User: The target is a putative phosphatidylcholine transfer protein from Schistosoma, possibly just one domain of it. What site does my 86-residue minibinder face?

Target sequence: MEIFKLGEVGPPKDDDFHRFKNFVKDETNWKRRHKKKNVEVFTRSTLHTNMKMIKVVAIFPDVSSHVIYDMLHDNNYRSSWDNTMRESTEICRITWNCYIEHFGCRFQYILTFVVRAPFAFANRDFVLLRAWQPYEHEYIIFNRSVFHKKVPPRSEYVRALTFITGYVITALSPVSCQLMYLTQNDPRE

Starting binder: MKKRLTMSSYKRKKYRKPDKPYKEVRRFLKLLNFVSYARMLLQMLKYVILSDDNDDYRKILKENKKKVMKFLKKLFKIFEEFVKKR

Here is the predicted structure of the unmutated complex.
Amino acid sequence: MEIFKLGEVGPPKDDDFHRFKNFVKDETNWKRRHKKKNVEVFTRSTLHTNMKMIKVVAIFPDVSSHVIYDMLHDNNYRSSWDNTMRESTEICRITWNCYIEHFGCRFQYILTFVVRAPFAFANRDFVLLRAWQPYEHEYIIFNRSVFHKKVPPRSEYVRALTFITGYVITALSPVSCQLMYLTQNDPRE
Amino acid sequence: MKKRLTMSSYKRKKYRKPDKPYKEVRRFLKLLNFVSYARMLLQMLKYVILSDDNDDYRKILKENKKKVMKFLKKLFKIFEEFVKKR
């Protein structure tokens, strides 16, 4: 069962945040790919796409949850850690904790580190619903693709899909936290 | 549960965050991002390989798929190094 239906536009409900958190914290049906003291990586197959879902669980014993949330929530800071970002534009604000954005990215940046061949893949863009919710000891952020009539496909991009991308950031103490990251995207072709 | 600070309270006149925790977290976020994008790159290569019937071109694409797979393995190894320093 998918966490969220693809393309649906609407304000996030409290149940949406609980459902996302429960899915991310559920330990069943995951295949562990990497395990170290403070970092674990898992994959999971789903029926709606051939793209495997990736979950990363990391413990930061000397970084507060507030620091990680600040870095992930600040769109002006994103360029400091997302070198593939070509553009990011807020399309509309739905509620205080939810907006729709257009995100353009360039895969050529990754190619330059890995591949010397004369490949040129078209850039991808996304139309995403981004929602977040602070709690007393935890933050939740997630994104998913939506179909928005005012943001049709553009000629300079292939419209890709985010089934889900998000974070659960849990305080373990005032100076330590756990970060859970979940992502499943299809670049389309 | 209390509502956290607004977006404007996180917007500084300068966006440099040089503190040690921010620098190491930033590097970790870069690794997460690279993993996600490298896997999408693998899928894009698979789409082209499956749709192309030129044997020479398919061979080049398969070699680049192997390079992306090796890159992903290196990224997971780098996660280990970050964990050890903590």

Expert: The site spans strands, helices and loops of the target. It includes hydrophobic residues such as F60, M71, W81, F107 and F121, along with acidic ones such as D62 and D82. The binder meets it mainly through helix 2, with support from helix 3. All structures and binding effects here are computed, and only experiments could confirm them.

User: As a first step, do R26Q and M40L together reduce the binder's affinity?

Expert: Yes, predicted affinity falls sharply. Binder Q26 keeps the hydrogen bond to target Y77, and L40 touches target F107, N185 and P187 just as methionine does. Elsewhere, binder K17 loses its salt bridges to target D70 and D74. These contacts do not clearly explain so large a drop, and neither edit can be singled out. The starting binder remains the parent sequence.

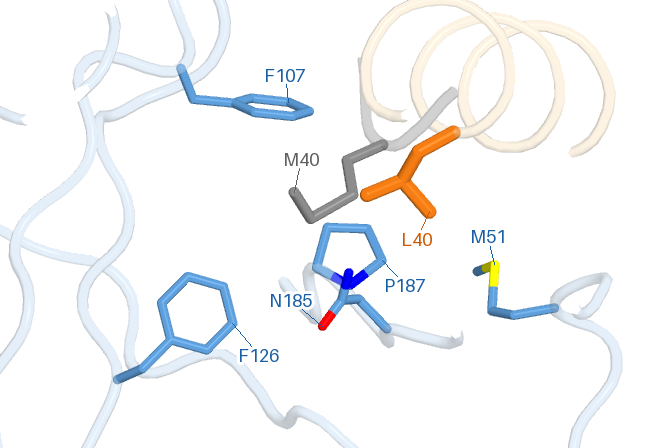
M40L near target F107, N185 and P187, with the old side chain gray, the new one orange and target residues blue. Dashes in these pictures mark polar contacts in a single prediction; the discussion ignores those that don't recur across predictions.

User: What is the expected effect of K11Y with K17D?

Expert: They are expected to enhance binding. In helix 1, binder K11 only grazes target N76, whereas Y11 rests against target V67 and hydrogen-bonds to the backbone of S64. In the binder's loop, D17 gives up lysine's salt bridges to target D70 and D74, so these appear dispensable. The tyrosine ring may supply the gain, though it is not tested alone. Both edits enter the parent sequence.

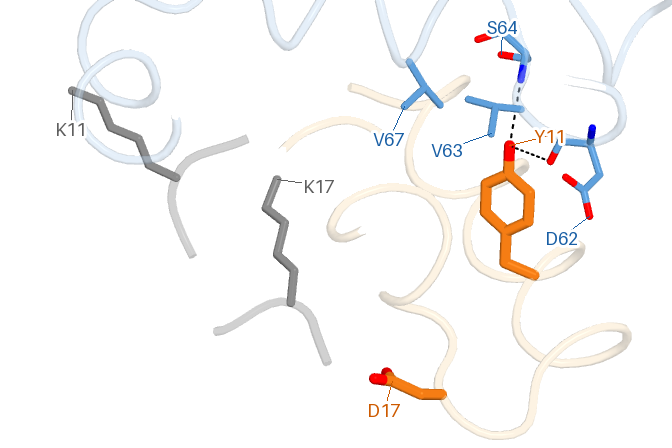
K17D and K11Y with target D62, V63, S64 and V67, the old binder laid onto the new pose.

User: Would you expect P21G, R26L, L29K and R86M to loosen the binder's hold?

Expert: Yes, the predicted hold is far looser, and no reliable pose emerges. In the parent sequence, P21 brushes target V63, R26 hydrogen-bonds to target Y77, L29 sits against target L72 and W81, and R86 pairs with target D62. A lysine charge in leucine's hydrophobic setting is a plausible cause, but any of the four could contribute. None is kept.

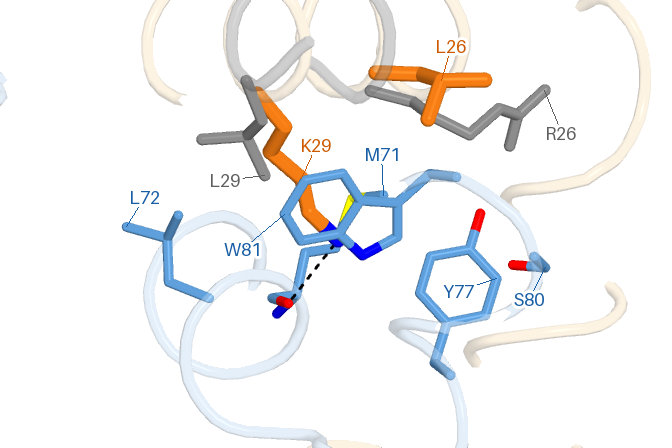
L29K and R26L with target M71, L72, Y77, S80 and W81.

User: Does E63R reduce affinity?

Expert: Yes, computed affinity decreases. Neither side chain at this helix 3 position makes a lasting contact with the target. Nearby, binder N64 and V68 lose their contacts with target V115 and V114, which suggests an indirect effect, although its cause is unclear. The parent sequence keeps E63.

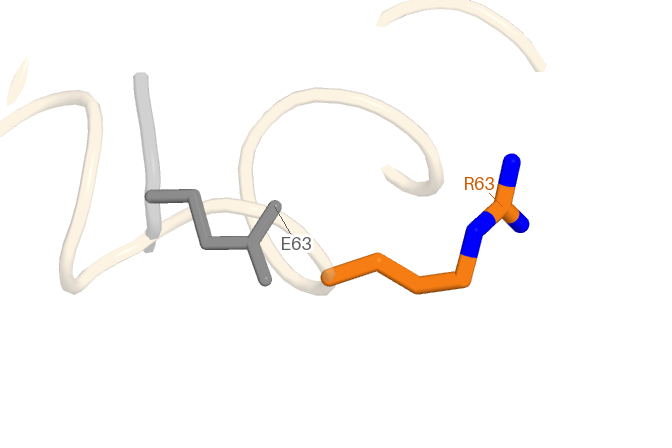
E63R, with the old binder laid onto the new pose and no target residue close enough to draw.

User: What should K3H, L29Y, K67V and R86Y do to binding?

Expert: They are expected to diminish it greatly. Beforehand, binder K3 touches target H66, L29 lies against target L72 and W81, K67 skims target V114, and R86 forms a salt bridge with target D62. Afterward, the binder cannot be placed with confidence, so there are no new contacts to compare. All four edits are dropped.

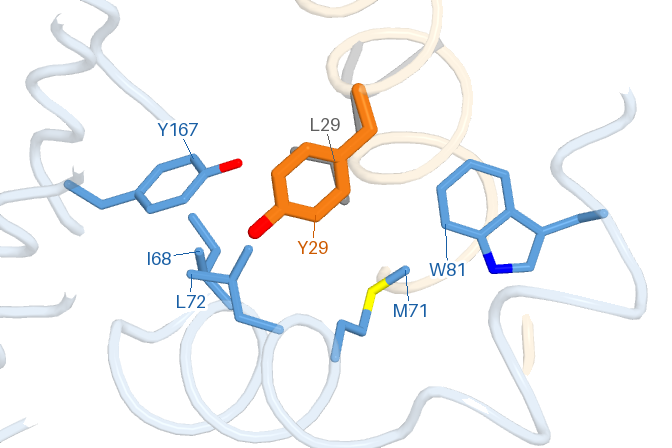
L29Y with target I68, M71, L72, W81 and Y167.

User: Would E80D loosen the hold?

Expert: No, the modelled hold is about the same. In helix 3, binder E80 has a hydrogen bond to target H34 and a salt bridge to K36. The shorter aspartate loses both but still touches target K36. A new salt bridge between binder R4 and target D74 may compensate. The parent sequence stays as it is.

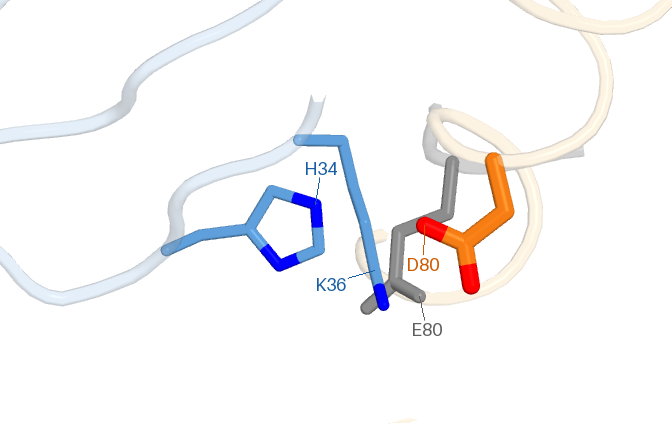
E80D with target H34 and K36.

User: Do K30R and F76E reduce affinity?

Expert: Yes, predicted affinity drops steeply. Binder R30 keeps lysine's contact with target W81 and adds a hydrogen bond to the backbone of S80. In helix 3, binder F76 lies against target V41, but E76 finds no stable partner. Trading that hydrophobic contact for a charge seems the likelier cost, though this step does not separate the edits. Neither is carried forward.

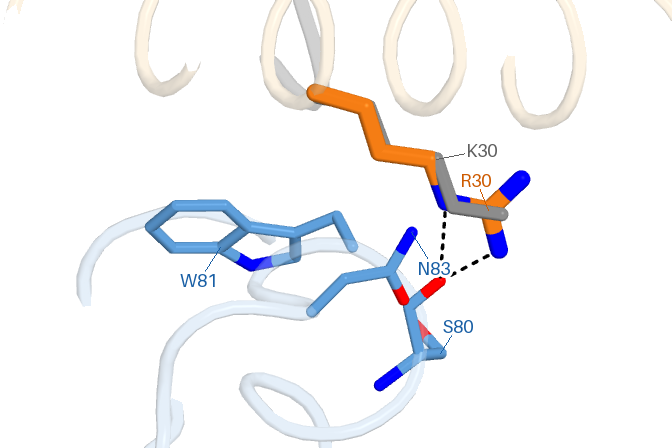
K30R with target S80, W81 and N83.

User: What is the expected effect of L29Y alone?

Expert: It is expected to diminish binding severely. Binder L29 fits against target L72 and W81, while tyrosine leaves no dependable pose. Its larger ring and polar hydroxyl probably do not suit this hydrophobic spot. This edit could by itself account for the earlier loss alongside K3H, K67V and R86Y. L29 stays.

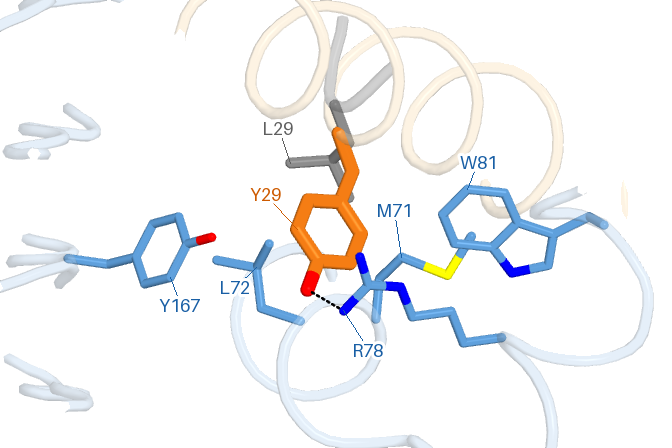
L29Y with target M71, L72, R78, W81 and Y167.

User: Would you expect V25T to loosen the hold?

Expert: Yes, it is predicted to loosen greatly. In helix 2, binder V25 nestles among target F60, V63, I68 and M71, and threonine retains only F60 and M71. The two side chains have similar shapes, so the likely problem is a hydroxyl replacing a methyl group in nonpolar surroundings. The parent sequence keeps valine.

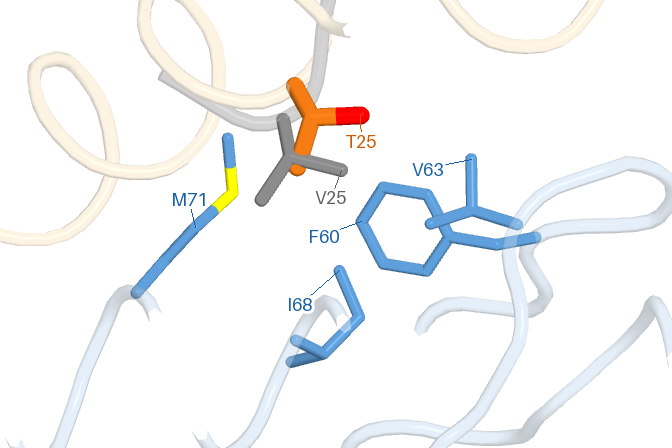
V25T with target F60, V63, I68 and M71.

User: Do R26M and Y37I reduce affinity?

Expert: Yes, modelled affinity decreases. Binder M26 still lies against target S80 and W81 but lacks arginine's hydrogen bond to Y77. Binder I37 touches target T84 and F107, yet loses tyrosine's hydrogen bond to T84 and its reach to C105 and I110. Each edit removes a side chain that combines packing with a polar bond, so either may matter. Neither is kept.

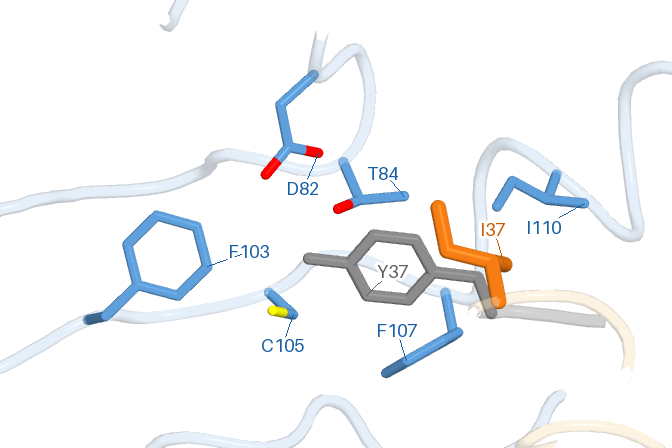
Y37I with target T84, C105, F107 and I110.

User: What effect should F34V have?

Expert: It is expected to diminish binding sharply. Binder F34 extends from helix 2 to target Y109 and I110, whereas valine makes no consistent contact. Binder Y37 also loses touch with target I110. Valine is probably too short, and its branching near the backbone is less favorable in a helix. The edit is dropped.

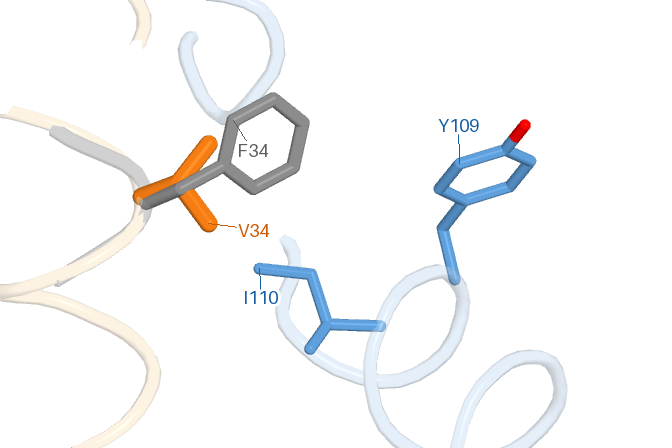
F34V with target Y109 and I110.

User: Would K30E, R39K, L45F and N64P loosen the hold?

Expert: Yes, the computed hold is much looser, and the binder shifts position. Binder E30 trades target W81 for N83, and K39 loses arginine's hydrogen bond to the backbone of target K52. Binder F45 adds contacts with target L111 and V115, while P64 loses target F119. Proline may also distort helix 3, but the causes cannot be separated. The parent sequence is unchanged.

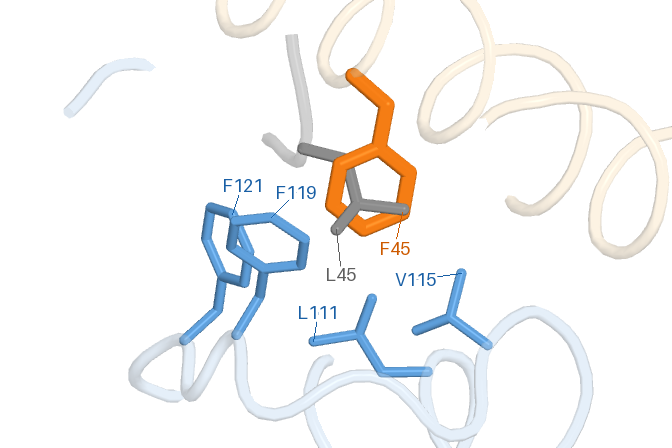
L45F with target L111, V115, F119 and F121.

User: Does E24K reduce affinity?

Expert: No, predicted affinity increases. Binder E24 has no stable partner in the parent sequence, and in the starting design it lies near the similarly negative target D62. K24 forms a salt bridge with that aspartate, probably turning an unfavorable pairing into an attraction. The gain comes even though binder Y11 loses its hydrogen bond to target S64. E24K joins the parent sequence.

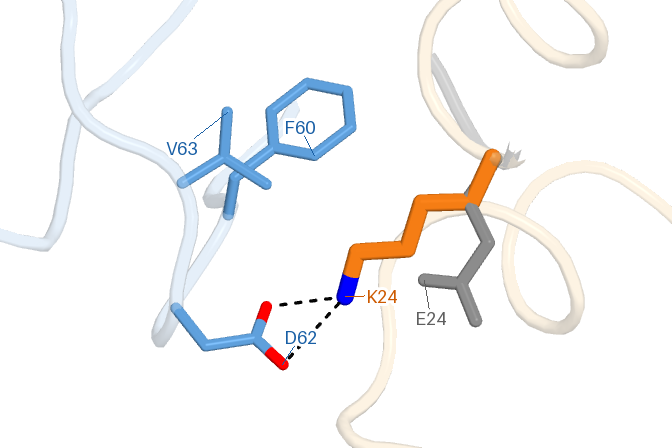
E24K with target F60, D62 and V63.

User: What is the expected effect of F34Q, R39Q, L41N and K84R?

Expert: They are expected to enhance binding. Binder Q34 loses target Y109 and F113 but, unlike valine, still reaches I110. Binder Q39 keeps target I54, adds M51 and hydrogen-bonds to the backbone of K52. Binder N41 keeps target L111, gives up F121 and hydrogen-bonds to the backbone of F107. Binder residue 84 only brushes target N38 either way. The bonds from amide side chains to the target's backbone may explain the gain, though no edit is isolated. All four are carried forward.

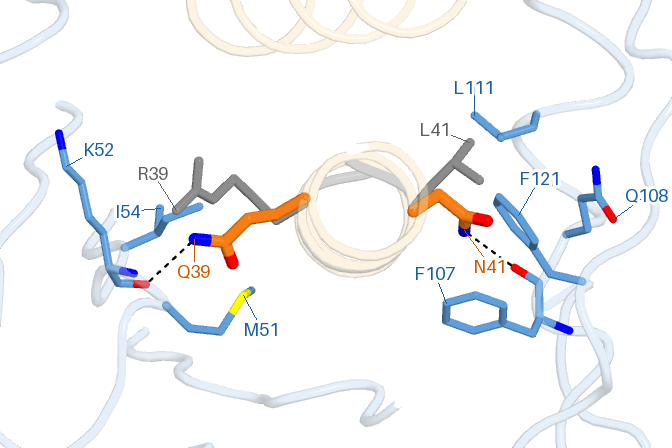
L41N and R39Q with target M51, K52, I54, F107, L111 and F121.

User: Would you expect V48R to loosen the hold?

Expert: No, the predicted hold is essentially unchanged. Binder V48, late in helix 2, hardly reaches target F121, and the longer arginine rests on target F119. Contacts elsewhere are both gained and lost, with no evident net benefit. The parent sequence keeps V48.

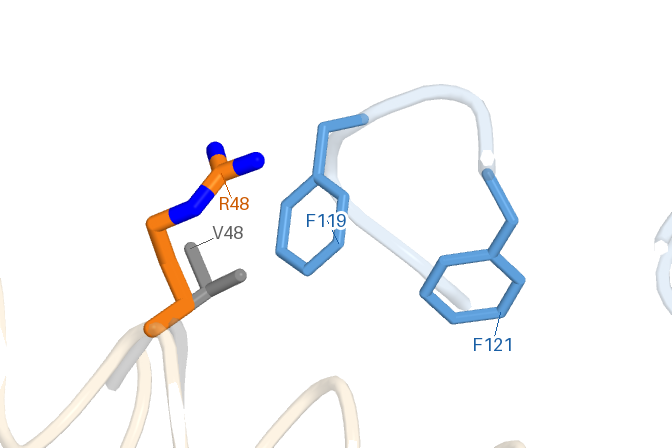
V48R with target F119 and F121.

User: Which design is best overall?

Expert: The one carrying K11Y, K17D, E24K, F34Q, R39Q, L41N and K84R. It is predicted to bind far better than the starting binder, and its interface is modelled with confidence.

Final binder: MKKRLTMSSYYRKKYRDPDKPYKKVRRFLKLLNQVSYAQMNLQMLKYVILSDDNDDYRKILKENKKKVMKFLKKLFKIFEEFVRKR

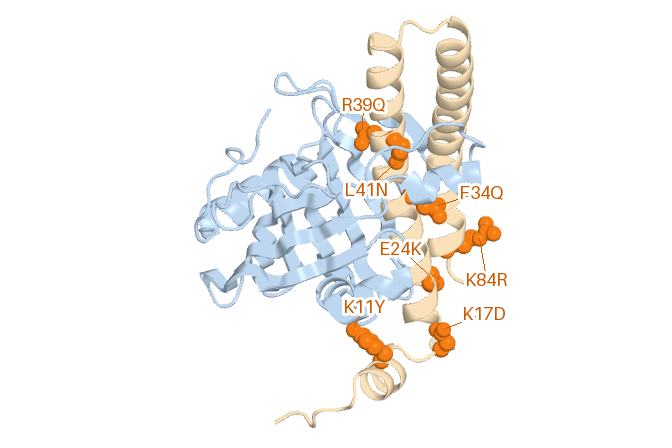
The final complex, with the target pale blue, the binder pale orange and side chains that differ from the start as orange spheres.

User: What does this target want from a binder?

Expert: The predictions favor a helix 2 with closely fitting aliphatic side chains: binder V25 against target F60, I68 and M71, and binder L29 against target L72 and W81. They also favor a positive charge at binder position 24, facing target D62, and a side chain at 34 long enough to reach target I110.

Less certainly, since the evidence comes from combined edits, they favor binder amides at 39 and 41 that bond to the target's backbone, tyrosines at 11 and 37, arginine at 26, and a hydrophobic residue at 76 against target V41.

They disfavor a hydroxyl at binder position 25, tyrosine and probably a charge at 29, and a short, branched residue at 34. Arginine at 63 is also disfavored despite making no lasting contact, so positions outside the interface need care too.